# Editing a minibinder against phytanoyl-CoA dioxygenase

The target is phytanoyl-CoA dioxygenase from Pseudomonadota.

Target sequence: MAKILSNEQLRRYRDDGFVHPVPALSPDEAARYRRRFEDYERQNGGWYELSKGQKLYLLQTWMAELCSHAGILDAVEDVLGPDLMVWGTSLFVKDSGDEAFVSWHQDSTYWGLSRPDVVTAWVALSPATRLSGCMKMIPGSHARDQLPHRDTFEKKNLLTRGQEIAVAVDDSEAAFLELEPGQFSLHHLLAVHASDPNRSDDRRIGVAIRYVAPHVQQVYAEGDSAWLVRGEDRFGHFIRETPPKADMDQAALKEHARILQVRQGVLYKDARSKPAHP

Starting binder: SEIEEALDEAYEIYQRVFEHAADDGIRELMAELYDAFMRVADAVDASDRTRESIEFYYNRFNELYDAGLDGEALALYAASQSMPIVLDAVLSR

Folding the sequences together gives this model.
């Protein structure tokens, strides 16, 4: 029995590979999280530098609160089951008038996860509209296997390596995932998606939270970790993470760095194996 | 190649930071790491923004270390934030 998603929403998720909008936060809550993000951004040299650090929920209490928010977890449980781990987070920010975009891609590229039992909750902290560059997705695209990607390294592409799907994607099939602040979408690991530049008068701020079922494994490295936020982990594939008791706690900084070292080893091997691009 | 050699050196020093973060010599090791990161940045002709980001974390480490804060936590944090910046610069070349 679903906790919060209707039968129609569950059917849309199964058939399309995504569902939106799902309400989670009140407008006041969304505004408070936006303020906490912008405060953190100012104190830490700007959001660009923050986007290079992963698992911010291990350092910032507001991110941990968001990742474990009951309204989000109830919806994720409806599509992924009762046992939930947070595996990662990303911030996707487009300033007003910024030419930054996200090319057509699937999220699983370069992650090294054994199964696609992974869901991304994309939480809007500001208006996510067609004009502000909300996500657009191809319905049903998750039912296809991982498509080939090429690295373009286009600097305005918000994906780290400018990853894009190597074969043509028909834009006319796209659905636009518009969200009001405090709403979120869920999408399947293999859903093909993109976003356009922000041509609105406001920032577009989204928090992507990656939830994984505990039976999933990291196959590119040993010692990967995740945070059990609901249910039980009977598999032990991920080392258990602990959310911080305070923002930027000294013990949390040490633990976070050691956790990220595992992922940076994977990136290092990838960087060594790639040919140079012009 | 020059890029691969610079990256390998930087990554080795990065790993030594994790091995020696609590040691008295961590300030000198962080200076070695910074120099190695900048050699990678030079080898890939990294953007000014990339160089400024690497420098930001190094300067913040030194500032807080000089203020008497926990050198182990500071070194680990600065290295963990800087290494992916360097790796992205190599992948983006």
């Amino acid at each position: 029995m679903a906790k919060i998603l209707s039968n129609e929403q569950l059917r849309r998720y199964r058939d399309d590979g995504f569902v939106h909008p799902v309400p989670a936060l009140s407008p006041d809550e969304a505004a408070r999280y936006r303020r906490r993000f912008e405060d953190y951004e100012r104190q830490n040299g700007g959001w660009y530098e923050l986007s290079k650090g992963q698992k911010l929920y291990l350092l910032q209490t507001w991110m941990a609160e968001l990742c474990s928010h009951a309204g989000i977890l109830d919806a994720v449980e409806d599509v992924l089951g009762p046992d939930l781990m947070v595996w990662g987070t990303s911030l996707f920010v487009k300033d007003s008038g910024d030419e930054a975009f996200v090319s057509w891609h699937q999220d699983s590229t370069y992650w090294g996860l054994s199964r696609p039992d992974v869901v991304t909750a994309w939480v809007a902290l500001s208006p996510a509209t067609r004009l502000s560059g909300c996500m657009k997705m191809i319905p049903g695209s998750h039912a296809r296997d991982q498509l080939p990607h090429r690295d373009t390294f286009e600097k305005k592409n918000l994906l780290t390596r400018g990853q894009e799907i190597a074969v043509a994607v028909d834009d006319s099939e796209a659905a636009f995932l518009e969200l009001e602040p405090g709403q979120f979408s869920l999408h399947h690991l293999l859903a093909v998606h993109a976003s356009d530049p922000n041509r609105s008068d406001d920032r577009r701020i989204g928090v992507a939270i990656r939830y994984v079922a505990p039976h999933v494994q990291q196959v590119y490295a040993e010692g990967d970790s995740a945070w059990l936020v609901r249910g039980e982990d009977r598999f032990g594939h991920f080392i258990r993470e602990t959310p911080p008791k305070a923002d930027m706690d000294q013990a949390a900084l040490k633990e976070h760095a050691r956790i990220l070292q595992v992922r940076q080893g994977v990136l290092y091997k990838d960087a060594r194996s790639k040919p140079a691009h012009p | 190649s020059e890029i691969e050699e610079a990256l390998d050196e930087a990554y080795e020093i990065y790993q030594r930071v994790f091995e020696h973060a609590a040691d008295d010599g961590i300030r000198e090791l962080m200076a070695e790491l910074y120099d190695a990161f900048m050699r990678v940045a030079d080898a890939v002709d990294a953007s000014d923004r990339t160089r400024e980001s690497i420098e930001f974390y190094y300067n913040r480490f030194n500032e807080l270390y000089d203020a008497g804060l926990d050198g182990e936590a500071l070194a680990l944090y600065a290295a963990s934030q800087s290494m992916p910046i360097v790796l992205d610069a190599v992948l983006s070349r």

All structures and binding effects here are predictions drawn from computer-modelled interfaces, not measurements.

## Round 1: L7Y/E72Y

Is binding to the target preserved in the L7Y/E72Y variant?

Prediction: No, it is greatly reduced. In the binder's first helix, Leu7 lies against target Tyr268, Ala271 and Arg272, whereas Tyr7 finds no lasting partner. In the fourth helix, Glu72 forms salt bridges with target Lys254 and Arg258, whereas uncharged Tyr72 only grazes Lys254. The binder also docks differently. Added bulk, lost charge pairing or both could be responsible. The starting design remains the baseline.

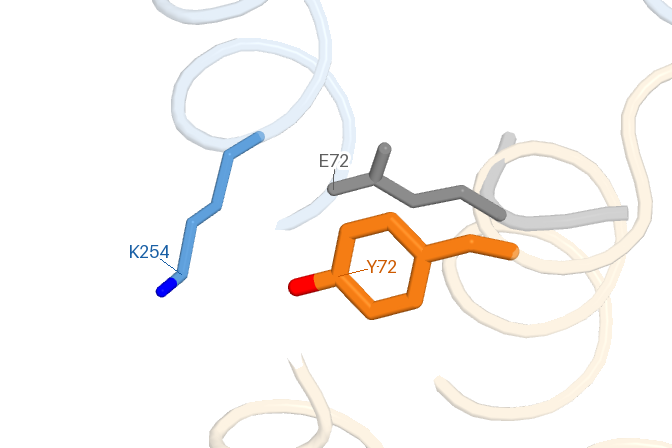
E72Y near target Lys254, with the old binder overlaid on the new pose, the old side chain gray, the new one orange and the target blue. These views use one predicted model apiece and draw its polar contacts as dashes; some don't hold up in repeat predictions, and the text doesn't count them.

## Round 2: A73Y

Does A73Y improve or worsen binding?

Prediction: It worsens it. The binder's small Ala73, in helix 4, nestles against target Gln250, Leu253 and Lys254, and tyrosine keeps only Leu253. Nearby, binder Tyr77 trades target Met248 and Leu253 for Trp47. The ring is probably too large for a spot that suits a methyl group, so alanine stays.

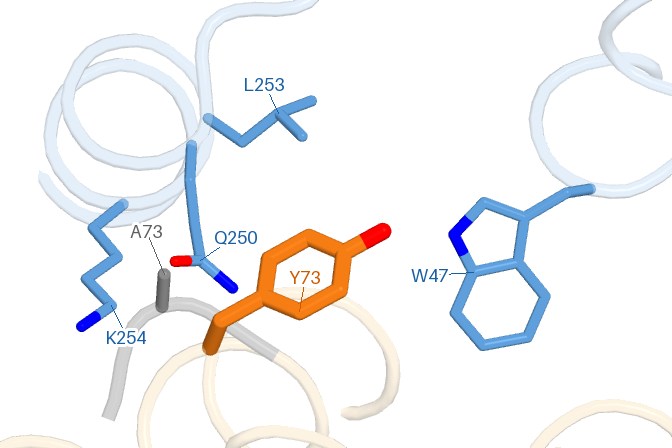
A73Y with target Trp47, Gln250, Leu253 and Lys254.

## Round 3: L76F/L91E

What is the net effect on binding when the baseline acquires L76F/L91E?

Prediction: A large net loss. In helix 4, binder Leu76 rests on target Lys254, while Phe76 meets Ala257 and Arg258 as the binder shifts. Farther along, binder Leu91 lies against target Asp270 and Ala271. Glu91 pairs with target Lys274 but brings its negative charge close to Asp270. Either that repulsion or the bulky ring may do the harm, and neither edit is kept.

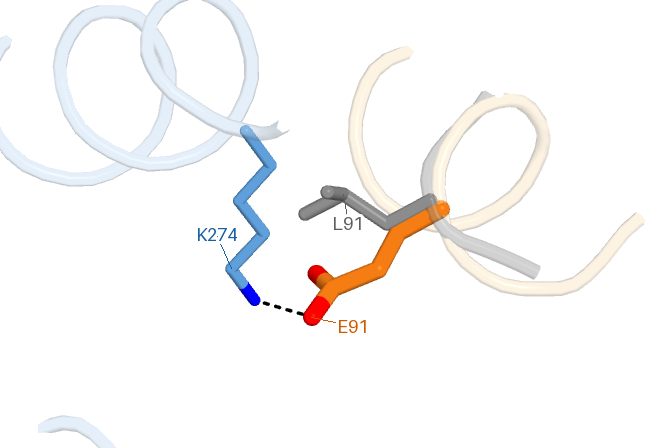
L91E with target Lys274, the old binder superimposed on the new pose.

## Round 4: Y11Q/S80T

Does binding hold up in the Y11Q/S80T variant?

Prediction: No, it falls sharply. Binder Tyr11, in helix 1, covers target Gly265 and Tyr268, but glutamine reaches only Tyr268. In helix 4, Thr80 keeps serine's contact with target Ala257 and adds a backbone hydrogen bond with Gln264. Losing the broad aromatic face could be costly, as could placing a branched threonine in a helix, but the pair cannot tell us which. Both are dropped.

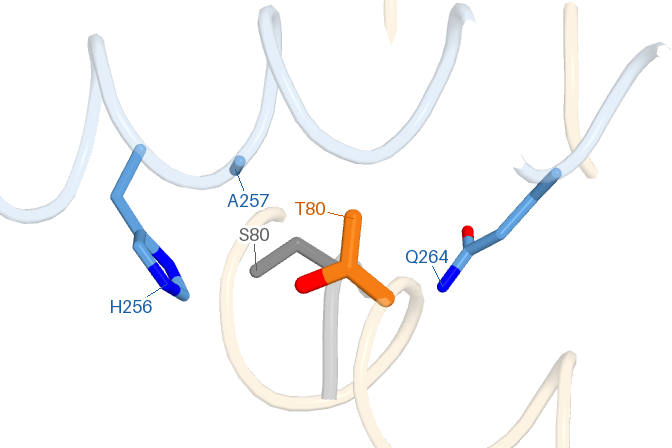
S80T with target His256, Ala257 and Gln264.

## Round 5: L76M

Can you tell whether L76M improves or worsens binding?

Prediction: Neither; it looks neutral. Methionine preserves binder Leu76's contact with target Lys254 and extends to Ala257 and Arg258. A flexible hydrophobic chain seems to fit here, although its longer reach brings no clear benefit. The baseline keeps leucine.

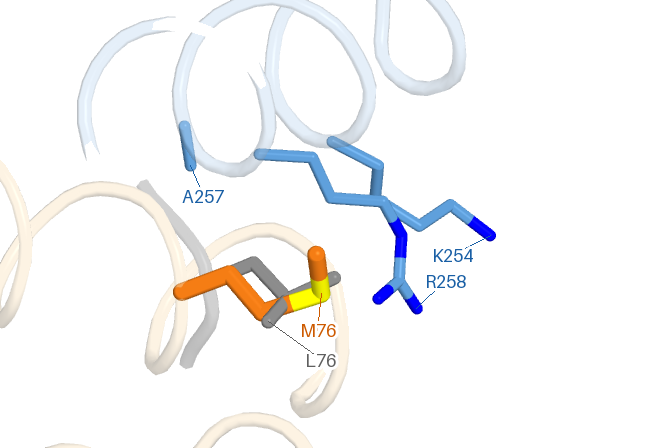
L76M with target Lys254, Ala257 and Arg258.

## Round 6: Y77L

What is the net effect of Y77L on binding?

Prediction: Essentially none. Binder Tyr77, in helix 4, sits on a hydrophobic patch of target Leu59, Met248 and Leu253. Leucine instead meets target Trp47, as does binder Arg60, so one set of contacts may compensate for the other. This also suggests that Tyr77's displacement alone does not explain round 2. Tyrosine stays.

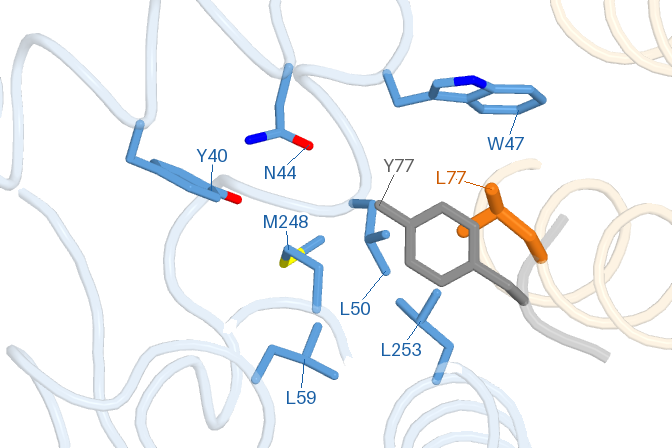
Y77L among target residues including Trp47, Leu59, Met248 and Leu253.

## Round 7: L76F

Is binding preserved with L76F alone?

Prediction: No, it is much weaker. Binder Phe76 adds target Ala257 and Arg258 to leucine's contact with Lys254. The tolerated methionine has exactly these partners, so contacts alone do not explain the loss. Perhaps a rigid ring cannot adapt to the target helix as an aliphatic chain can. This edit could be enough to account for round 3, and it is discarded.

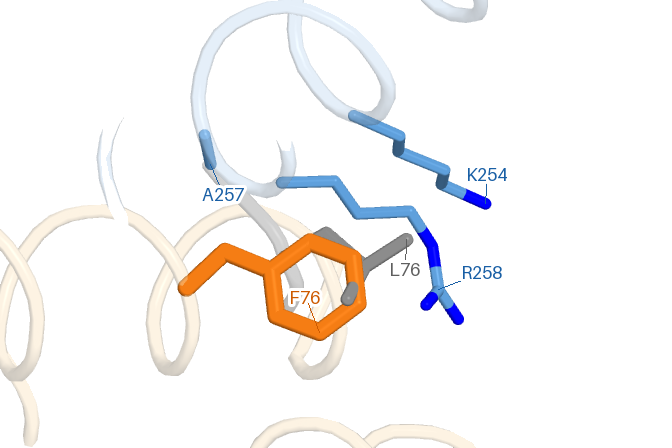
L76F with target Lys254, Ala257 and Arg258.

## Round 8: L87M

Does L87M strengthen or weaken binding?

Prediction: Neither to any clear degree. Binder Leu87, late in helix 4, touches target Gln264, Leu267 and Tyr268. Methionine lets go of Gln264 but holds the two more hydrophobic partners, which may be what matters at this position. Leucine remains in the baseline.

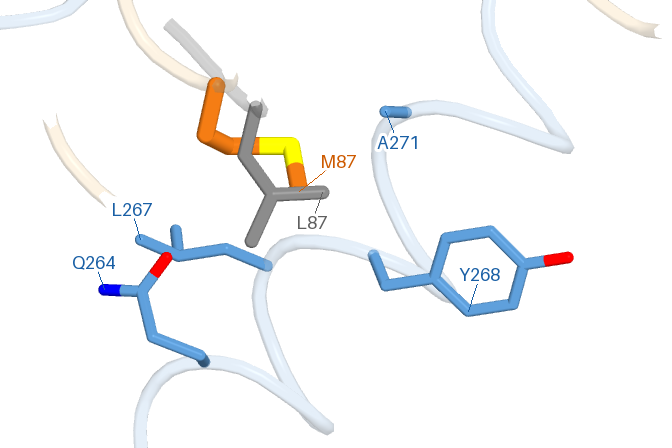
L87M with target Gln264, Leu267, Tyr268 and Ala271.

## Round 9: A67K/R93Y

On balance, what happens to binding with A67K/R93Y?

Prediction: A net gain. Binder position 67, in helix 3, has no lasting target contact as either alanine or lysine. At the binder's tail, Arg93 hydrogen-bonds to the backbone of target Lys274, while Tyr93 lies against His277. Binder Asp88 also loses its salt bridge to target Lys52. Contact between the two rings is a plausible source of the gain, but an indirect effect of Lys67 cannot be excluded. Both edits enter the baseline.

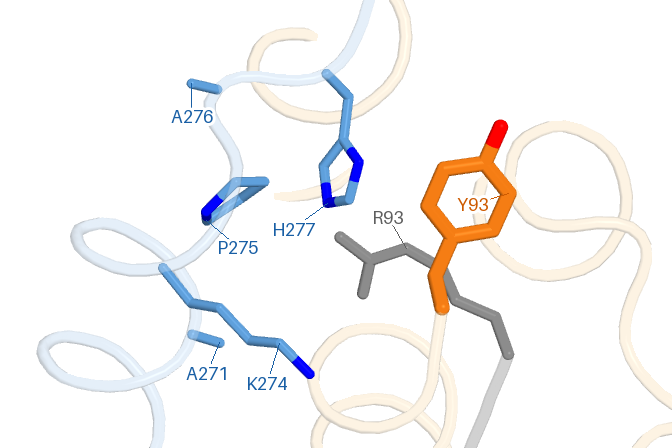
R93Y with target Ala271, Lys274, Pro275, Ala276 and His277.

## Round 10: L7V

Is the new baseline's binding preserved in the L7V variant?

Prediction: Yes, essentially. Binder Leu7 now touches target Tyr268 and Ala271, and the shorter valine reaches only Tyr268. A modest hydrophobic group against that ring appears sufficient. With no clear gain, leucine is retained.

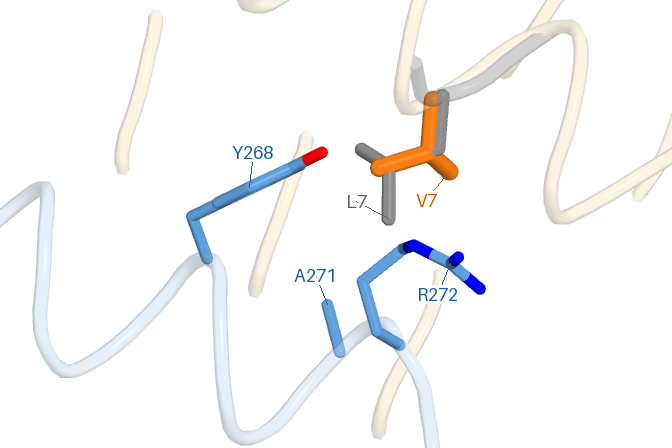
L7V with target Tyr268, Ala271 and Arg272.

## Round 11: L74V/L76E

Would you expect L74V/L76E to improve or worsen binding?

Prediction: It worsens it greatly. Binder position 74, in helix 4, makes no sustained target contact before or after. Glu76 exchanges leucine's packing against target Lys254 for a salt bridge with Arg258, while binder Glu72 and Ala73 lose packing against target Lys254 and Leu253, respectively. The charge pair may not repay the lost hydrophobic contact, though valine could also unsettle the helix. Neither edit goes forward.

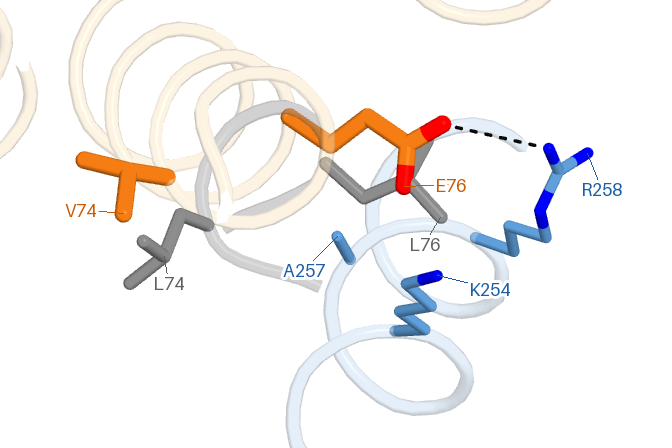
L74V/L76E with target Lys254, Ala257 and Arg258.

## Round 12: P84Q

What is the net effect on binding when the baseline takes on P84Q?

Prediction: A net gain. Binder Pro84, midway along helix 4, simply rests against target Gln264, whereas glutamine forms a hydrogen bond with it. Replacing proline also restores a backbone NH, so both a polar match and a more regular helix may contribute. Elsewhere, binder Arg49 and Leu91 pick up target Tyr48 and Leu267, respectively, while binder Tyr14 leaves target Gln261. P84Q joins the baseline.

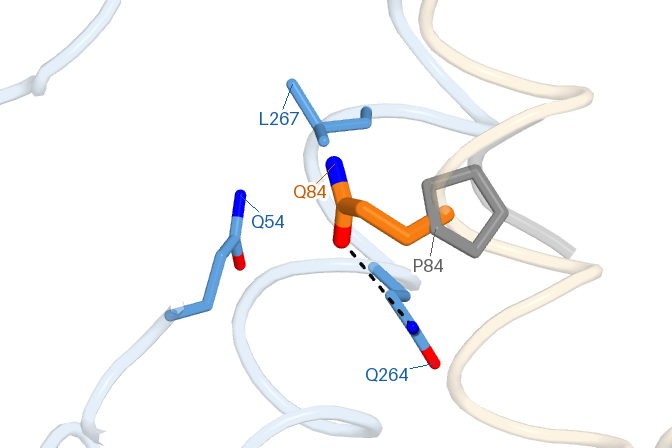
P84Q with target Gln54, Gln264 and Leu267.

## Round 13: F56M/Y57F

Is binding maintained in the F56M/Y57F variant?

Prediction: Yes, it is about the same. Binder Phe56, in helix 3, lies over target Asn44 and Gly45, which methionine only brushes. Neither ring at binder position 57 steadily engages the target. Binder Arg49 also loses target Tyr48, suggesting that this flank contributes little. The baseline stands.

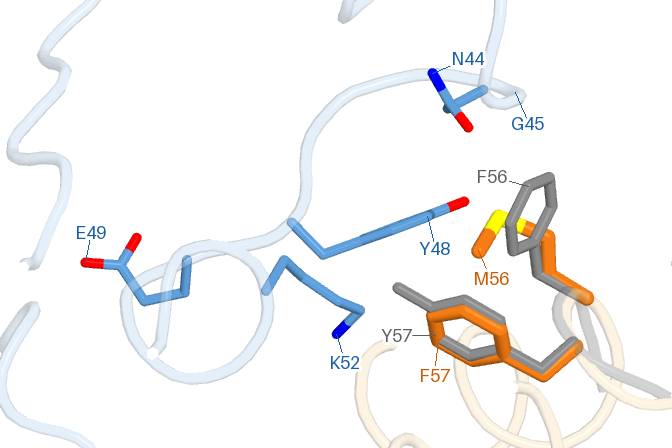
F56M/Y57F with target Asn44, Gly45, Tyr48, Glu49 and Lys52.

## Round 14: E4I

Does E4I help or hurt binding?

Prediction: Neither; it appears neutral. Binder Glu4, early in helix 1, both touches target Arg272 and forms a salt bridge with it. Isoleucine keeps only the packing. The bridge may be dispensable because binder Asp8 pairs with the same arginine. The edit is not adopted.

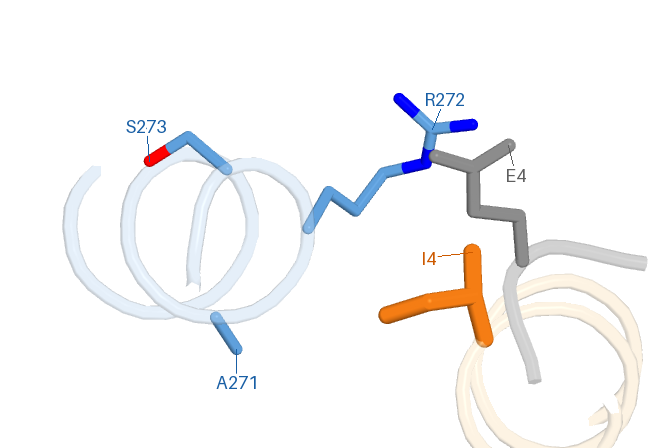
E4I with target Ala271, Arg272 and Ser273.

## What does this target want from a binder?

The design with the best predicted binding carries A67K/P84Q/R93Y: SEIEEALDEAYEIYQRVFEHAADDGIRELMAELYDAFMRVADAVDASDRTRESIEFYYNRFNELYDKGLDGEALALYAASQSMQIVLDAVLSY

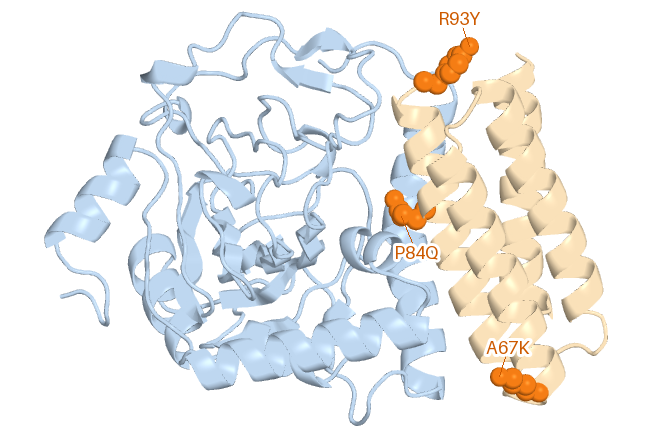
The final complex, with the target pale blue, the binder pale orange and the side chains changed by A67K/P84Q/R93Y as orange spheres.

The predictions favor laying binder helices 1 and 4 along the target's helical stretch from Gln250 to Arg272. Around target Lys254, they favor a small residue at binder position 73 and leucine or methionine at 76, with Asp70 and Glu72 supplying salt bridges. Opposite target Gln264, they prefer hydrogen-bonding glutamine to proline at 84, the only gain traced to a single edit.

Around target Tyr268, they accept leucine or valine at binder position 7 and leucine or methionine at 87. Keeping binder Tyr11, Glu72, Ser80 and Leu91 looks prudent, though that evidence comes from paired edits, and Lys67 and Tyr93 are likewise supported only together. Binder positions 4, 56, 57 and 77 tolerate the replacements tried.

The predictions argue against bulky rings at binder positions 73 and 76 and, less certainly, against tyrosine at 7 or glutamate at 76 or 91. On this surface, a side chain that fits seems to matter more than one that reaches extra partners or adds a salt bridge.